Fitting a minibinder to a DUF1799 domain-containing protein

How does a small protein grip a surface that mixes oily side chains, acidic groups and an extended stretch of backbone? Each calls for different chemistry: close nonpolar packing, compatible charge or polarity, and well-aligned hydrogen bonds. That is the problem posed by this site on a DUF1799 domain-containing protein from Enterobacterales.

Target sequence: MLGDIADDVEVWPDVWGSFLVFQAMSTQWRTGACGATGLDYNVLAQVMDLIDVKDRTTVFNDIGVMEREALIIMHSENS

The starting design, an 84-residue minibinder, is the current lead at the outset: QKFHRVPYDLDGLSEKSRIKVKKLYKKFVKLIKNGSSFSSLEKAFNEIRSIYKENGKSFPEQLRQIFALLVLQYERKLEKKAKQ

The two are predicted to dock like this:
Amino acid sequence: MLGDIADDVEVWPDVWGSFLVFQAMSTQWRTGACGATGLDYNVLAQVMDLIDVKDRTTVFNDIGVMEREALIIMHSENS
Amino acid sequence: QKFHRVPYDLDGLSEKSRIKVKKLYKKFVKLIKNGSSFSSLEKAFNEIRSIYKENGKSFPEQLRQIFALLVLQYERKLEKKAKQ
């Protein structure tokens, strides 16, 4: 029924590790008076180790991109 | 190279709204594939967000993560194009 209409998202091989790390960071949002302010990067290296990412620099930069977009979305819901 | 697939669920939307979101998602993927402008991508995303707002629903965390991923893939596409 509802699953019949659902679809899936194609995740490219070169961003898969970054997406897994981003999902694992889902509970690590710092918050301020006006909502989320950014991810807690203190735990990022541990998450990368757990997921066994191979290119930590690329994943770090990719997390920044996804963090920016997620913040835009979260803040737009407050308006 | 192997592409991964992550399912998403449009639970809580009317059938009409689910069809709209699915069409907009397909449009979004096509815009990325064609290397379209970011403003075109942003417009398609804002239409999806408006559907949730009209239904009195917050935008789901899963879809937020997926949209962030899609923007990353768009930027990766542009990086590859710039290297040619």

All structures and outcomes here are computed, so every change in binding is a prediction rather than a measurement. Each mutant carries one swap in the binder and is compared with the current lead.

1. Glu75, in the binder's third helix, forms a salt bridge with target Arg68. What happens when E75Q removes its charge? Result: The swap is predicted to leave binding about the same and is not kept. Gln75 gives up the bridge and rests against target Val65. Either the charge pair is worth little or the new packing offsets its loss.

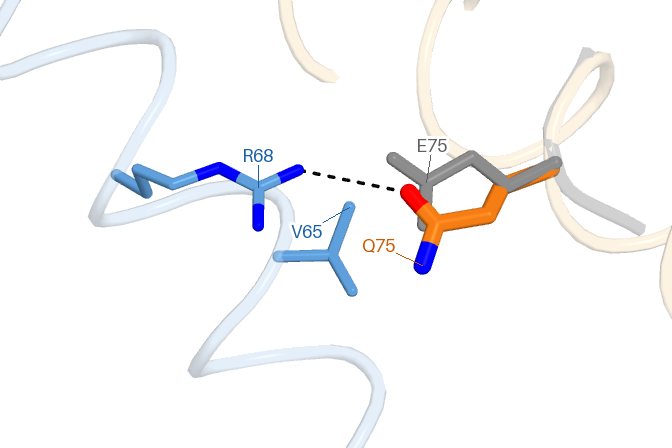
E75Q beside target Val65 and Arg68, with the old side chain gray, the new one orange and target residues blue. Throughout, dashed lines are the polar contacts of just the one model drawn; a bond that most other predictions lack is treated as absent in the text.

2. Phe3, on the binder's strand, lies against target Glu10, Trp12 and Pro13. Does adding a hydroxyl with F3Y matter? Result: Affinity is expected to hold steady, and Phe3 stays. Tyrosine touches the same residues, which suggests that the ring does the work and the hydroxyl adds little.

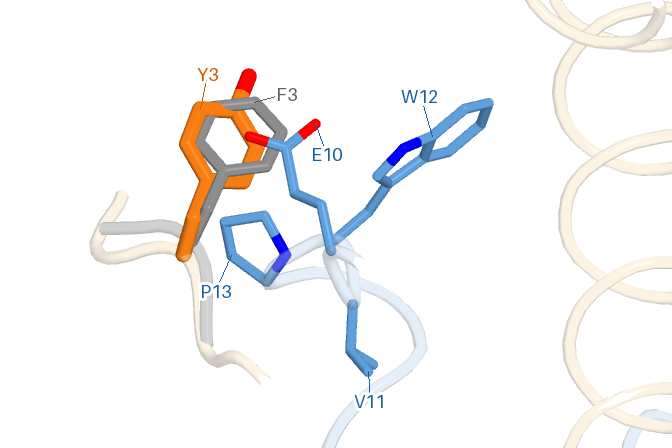
F3Y with target Glu10, Val11, Trp12 and Pro13.

3. Arg76 in the third helix makes salt bridges with target Asp14 and Asp62 and hydrogen-bonds to the Asp14 backbone. How does the neutral, aromatic R76Y mutant fare? Result: It is computed to be neither favorable nor unfavorable, so the current lead stands. Tyr76 packs against target Trp12, Asp14, Val15 and Asp62 and hydrogen-bonds to Asp62, apparently compensating for the lost charge pairs.

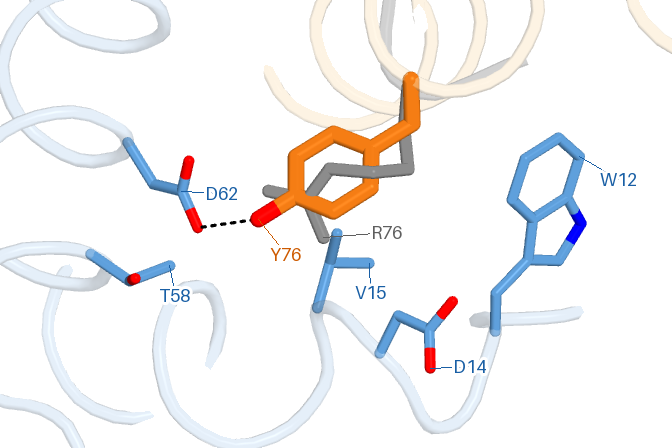
R76Y with target Trp12, Asp14, Val15, Thr58 and Asp62.

4. Gln65, early in the third helix, rests on target Phe22. What does the rigid ring introduced by Q65P do? Result: No real change in binding is predicted, and the swap is set aside. Pro65 keeps the Phe22 contact and adds target Gln23. Proline cannot donate a backbone hydrogen bond, but that probably costs little near the start of a helix.

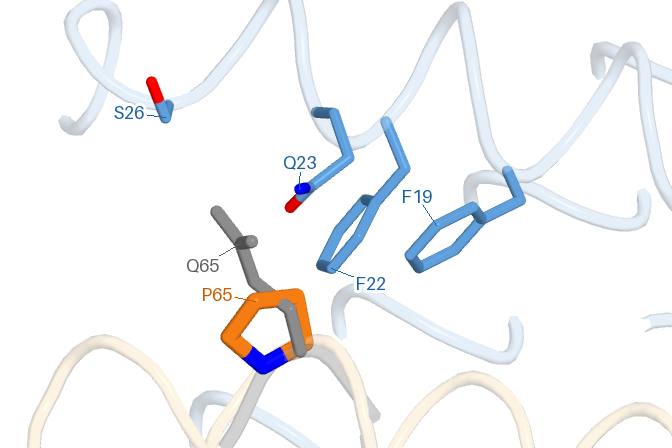
Q65P with target Phe19, Phe22, Gln23 and Ser26.

5. Neighboring Arg64 lies across target Ala70, Ile73 and Met74. What follows when R64M puts an uncharged chain on this nonpolar patch? Result: The mutant is expected to bind much as the current lead does and is not adopted. Met64 covers Ala70 and Ile73 but misses Met74, and binder Phe3 leaves target Pro13. Arginine seems to serve here through its hydrocarbon stem, which methionine can imitate.

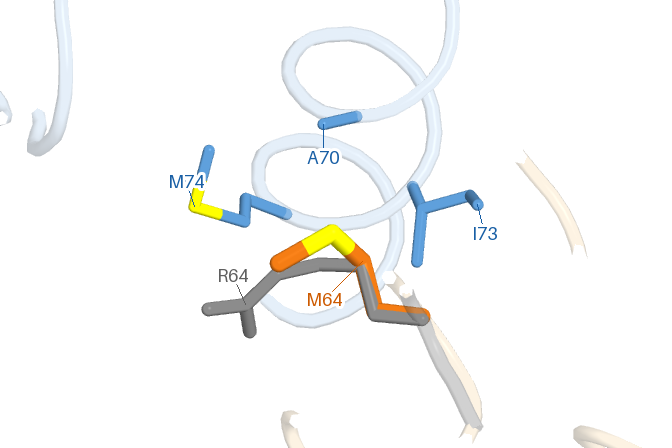
R64M with target Ala70, Ile73 and Met74.

6. Binder Gln73, in the third helix, hydrogen-bonds to the backbone of target Glu10 and Trp12 and touches Trp12 and Val15. What is the effect of shortening it by one carbon with Q73N? Result: The swap is predicted to weaken binding and is dropped. Asn73 keeps the Trp12 bond and touches target Val11, but loses the Glu10 bond. The binder shifts, breaking the backbone pairing of its Val6 with target Val9 and the salt bridge from its Arg5 to target Asp8. The shorter amide probably cannot span the same gap.

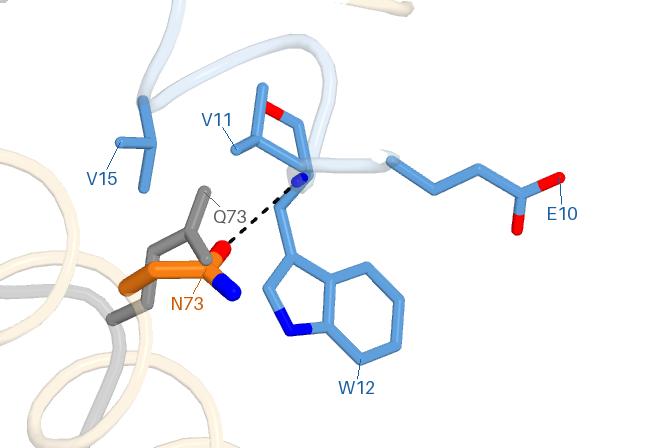
Q73N with target Glu10, Val11, Trp12 and Val15.

7. How does Q73F fare, replacing that same backbone-binding amide with an aromatic ring? Result: It is expected to reduce affinity, so Gln73 remains. Phe73 lies against target Trp12, but its ring cannot make the glutamine's hydrogen bonds, and binder His4 loses its backbone pairing with target Val11. Taken together, the mutants at this position suggest that both reach and polarity matter.

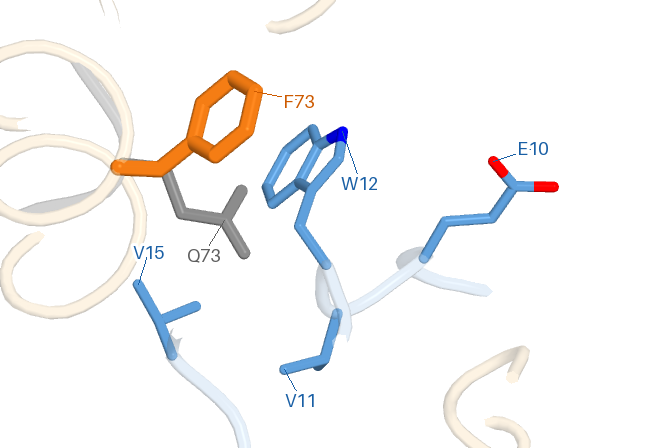
Q73F with target Glu10, Val11, Trp12 and Val15.

8. Leu72 in the third helix sits among target Val15, Asp62, Val65 and Met66. What does the larger side chain of L72F do there? Result: It is computed to be highly unfavorable and is discarded. Phe72 meets the same residues, but the binder moves, and its Val6 loses both backbone pairing with target Val9 and contact with Val11. The ring is probably too bulky to fit without displacing the rest of the interface.

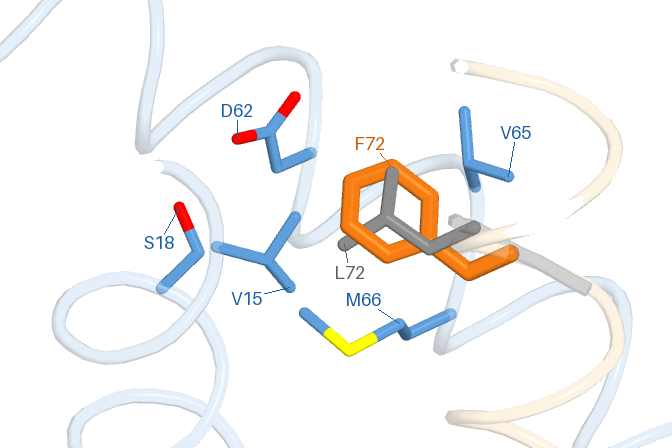
L72F with target Val15, Ser18, Asp62, Val65 and Met66.

9. Arg64 reaches target Ala70, Ile73 and Met74 with a long, flexible chain. How does the short, branched replacement in R64V compare? Result: Predicted binding is essentially unchanged, and arginine stays. Val64 still touches Ala70 and Ile73, though not Met74, while binder Arg49 loses its hydrogen bond to target Ser76. As with methionine, modest nonpolar contact appears sufficient.

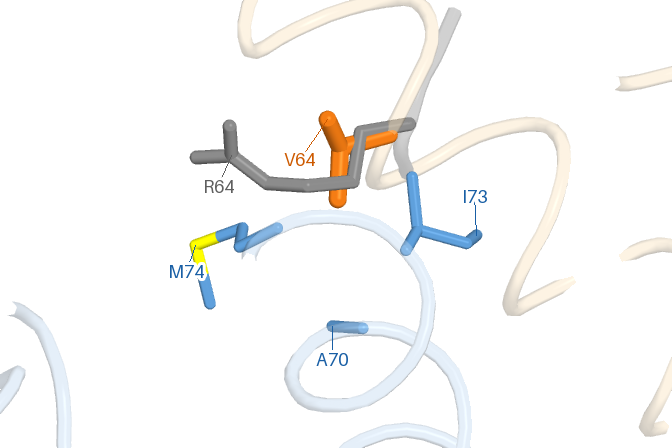
R64V with target Ala70, Ile73 and Met74.

10. Lys80, late in the third helix, forms a salt bridge with target Asp14. Does it matter if K80R supplies the positive charge instead? Result: Little difference in affinity is expected, and the swap is not retained. Arg80 preserves the bridge and also touches target Trp12. Either basic side chain seems adequate here.

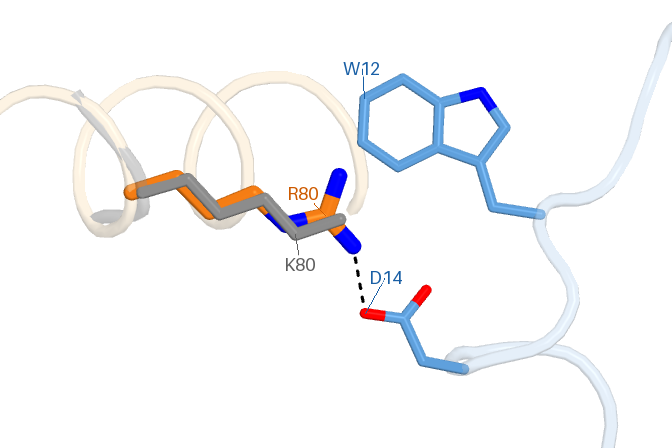
K80R with target Trp12 and Asp14.

11. Ile66 in the third helix contacts target Val9. What comes of trimming it to a methyl group with I66A? Result: The mutant is predicted to diminish binding, so Ile66 stays. Ala66 has no consistent contact with the target. The likely cost is lost hydrophobic packing against Val9, although isoleucine may also help support the binder's own fold.

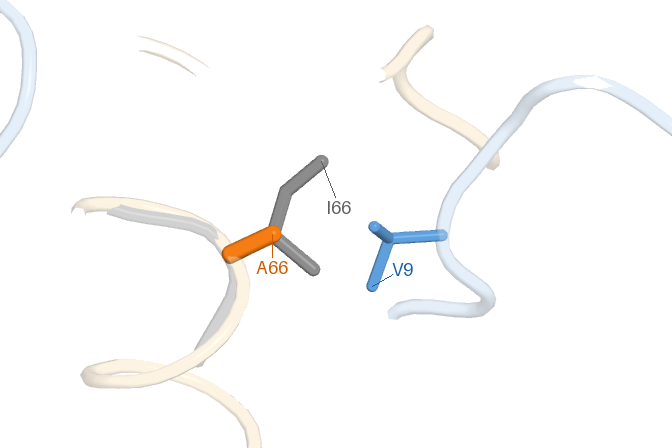
I66A with target Val9.

12. Leu69, a turn further along, lies against target Val11 and Phe19. How does the imidazole ring of L69H suit these neighbors? Result: This swap is predicted to weaken binding sharply and is rejected. His69 touches the same residues, while binder Gln73 loses its bond to the target Glu10 backbone. Placing polar nitrogens against an oily patch probably costs them their water without offering new partners.

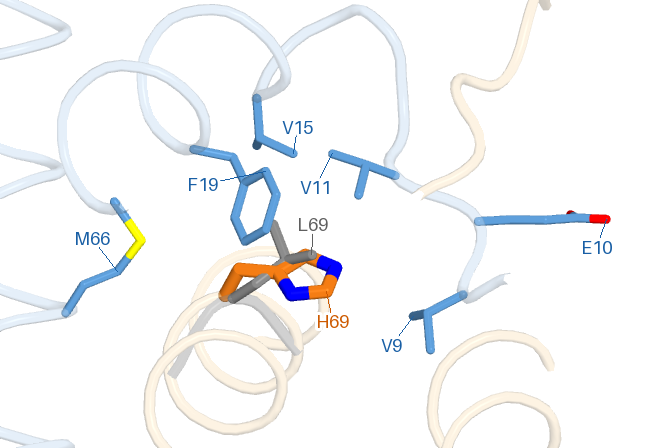
L69H with target Val9, Glu10, Val11, Val15, Phe19 and Met66.

13. His4, on the binder's strand, pairs through its backbone with target Val11 and rests on Trp16. What happens when H4F makes its ring nonpolar? Result: The swap is predicted to boost binding, and this mutant becomes the current lead. The pose changes as the strand slides by two residues. Phe4 now pairs with target Val9 and packs against Phe19 and Gln23, while binder Lys2 takes over Val11 and Trp16. Binder Phe3 leaves target Trp12 and Pro13 and meets Asp8. Phenylalanine's fit against Phe19 plausibly favors the new alignment.

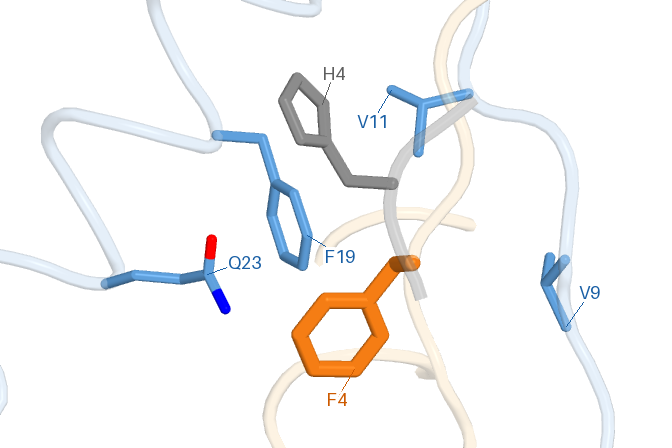
H4F with target Val9, Val11, Phe19 and Gln23, the old binder laid onto the new pose.

14. In the current lead, Lys26 on the binder's first helix forms a salt bridge with target Asp7. What does K26R do to binding? Result: A reduction in affinity is expected, and the swap is left behind. Arg26 only grazes target Asp4 and Asp7. The charge is the same, so the longer, broader side chain may simply be poorly placed to make the bridge.

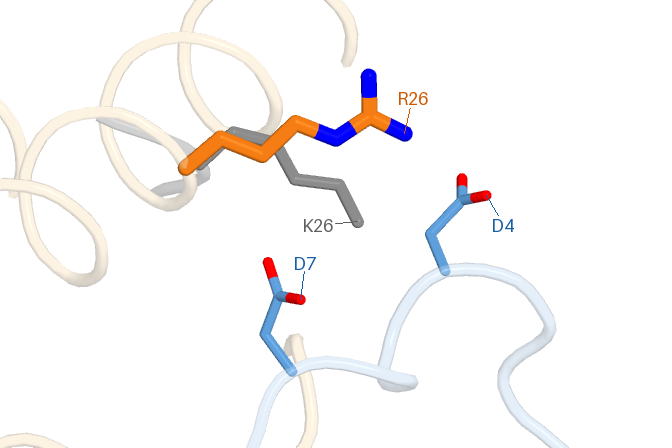
K26R with target Asp4 and Asp7.

15. Pro7, on the binder's strand, only brushes target Ile5 and Ala6. What is the effect of P7K? Result: It is predicted to strengthen binding and joins H4F in the current lead. Lys7 itself makes only glancing contact with target Asp4, Ile5 and Ala6. However, binder Val6 gains backbone pairing and packing with Ala6, and binder Arg5 moves from Ala6 to Ile5, while binder Tyr8 loses a hydrogen bond to target Asp7. Removing proline's constraint may let the strands pair further, and the nearby acids may favor a positive charge.

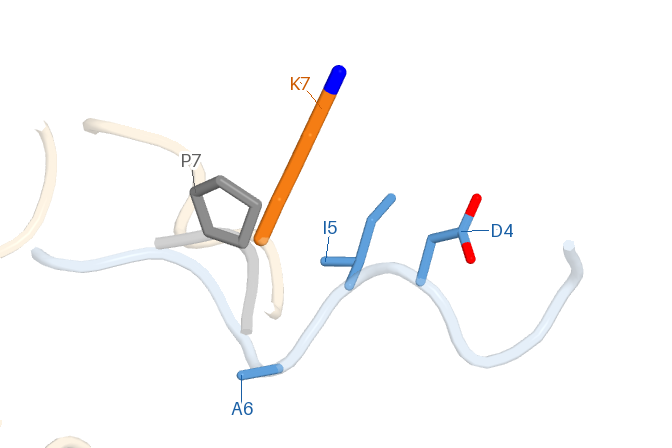
P7K with target Asp4, Ile5 and Ala6.

16. Binder Phe4 pairs with target Val9 and lies against Phe19 and Gln23. With Lys7 now in place, how does F4H fare? Result: The reversal is computed to be strongly unfavorable, and Phe4 is kept. The strand slips back: His4 returns to target Val11 and Trp16, displacing binder Lys2, and binder Val6 again pairs with Val9. This supports the inference that the side chain at position 4 selects the strand's alignment.

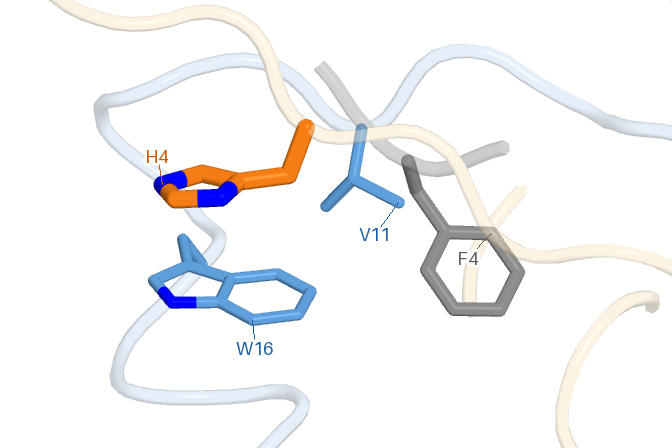
F4H with target Val11 and Trp16, the old binder laid onto the new pose.

17. Phe59, in the loop before the binder's third helix, touches target Ile73. What does the larger ring of F59W do? Result: It is predicted to diminish binding and is not carried forward. Trp59 keeps Ile73 and adds packing and a backbone hydrogen bond with target Glu77. Meanwhile, binder Arg64 loses target Ala70 and binder Ala68 loses target Glu69. The extra bulk may nudge the third helix out of place, though the contacts do not settle the cause.

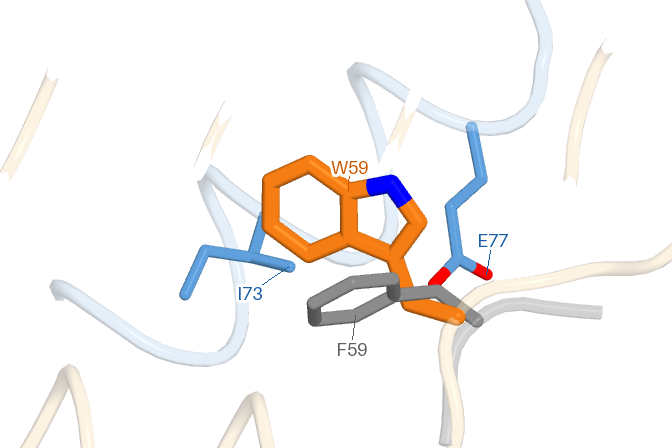
F59W with target Ile73 and Glu77.

18. Phe45, in the binder's second helix, also rests on target Ile73. What happens when F45A removes this ring? Result: A large drop in affinity is expected, so the current lead is unchanged. Ala45 makes no lasting target contact, and the distant strand loses contacts too, including binder Val6's backbone pairing with target Ala6. The ring probably both covers Ile73 and braces the binder's fold.

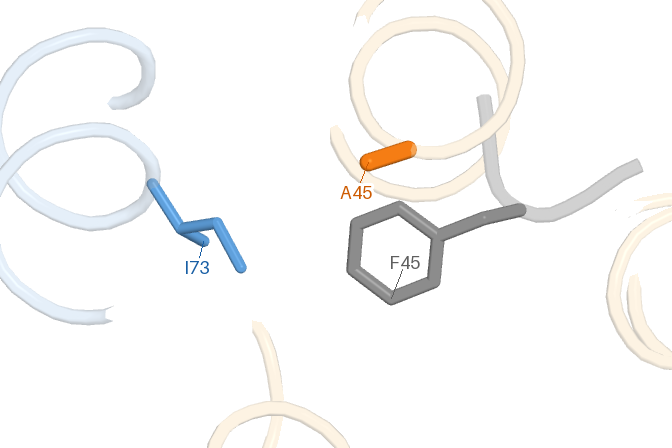
F45A with target Ile73.

The best design overall carries H4F and P7K. It is predicted to bind far more strongly than the starting design, and its interface is modelled with confidence.

Final sequence: QKFFRVKYDLDGLSEKSRIKVKKLYKKFVKLIKNGSSFSSLEKAFNEIRSIYKENGKSFPEQLRQIFALLVLQYERKLEKKAKQ

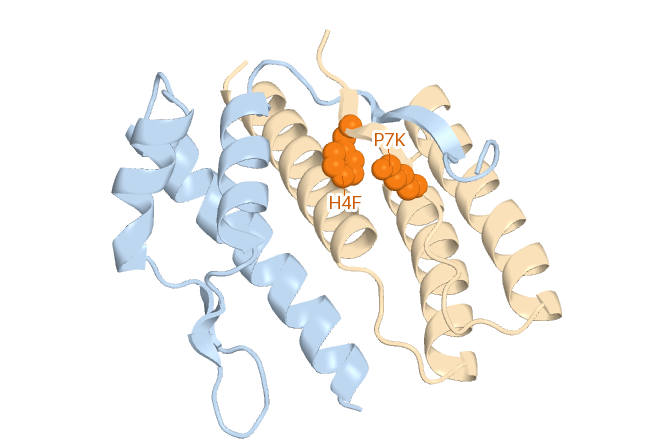
The whole final complex, with the target pale blue, the binder pale orange and the side chains that differ from the start as orange spheres.

What does this target want from a binder? The predictions favor a strand that pairs with the target backbone from Ala6 to Val11, with phenylalanine at binder position 4 against target Phe19 and lysine over proline at position 7. They also favor closely fitted nonpolar side chains: Leu69 against target Val11 and Phe19, Leu72 among target Val15, Val65 and Met66, and Phe45 and Phe59 on target Ile73. Isoleucine is preferred to alanine at position 66, though this comparison comes from the original strand alignment.

Among polar residues, the predictions favor Gln73, which reaches the target Trp12 backbone, and lysine over arginine at position 26. Binder Arg76 and Lys80 complement the acids around target Asp14, but tyrosine and arginine, respectively, do about as well. Positions 3, 64, 65 and 75 also tolerate the swaps tried in the starting design. What the predictions disfavor is histidine at 4 or 69, larger rings at 59 or 72, trimming 45 or 66 to alanine, and a shorter or nonpolar side chain at 73.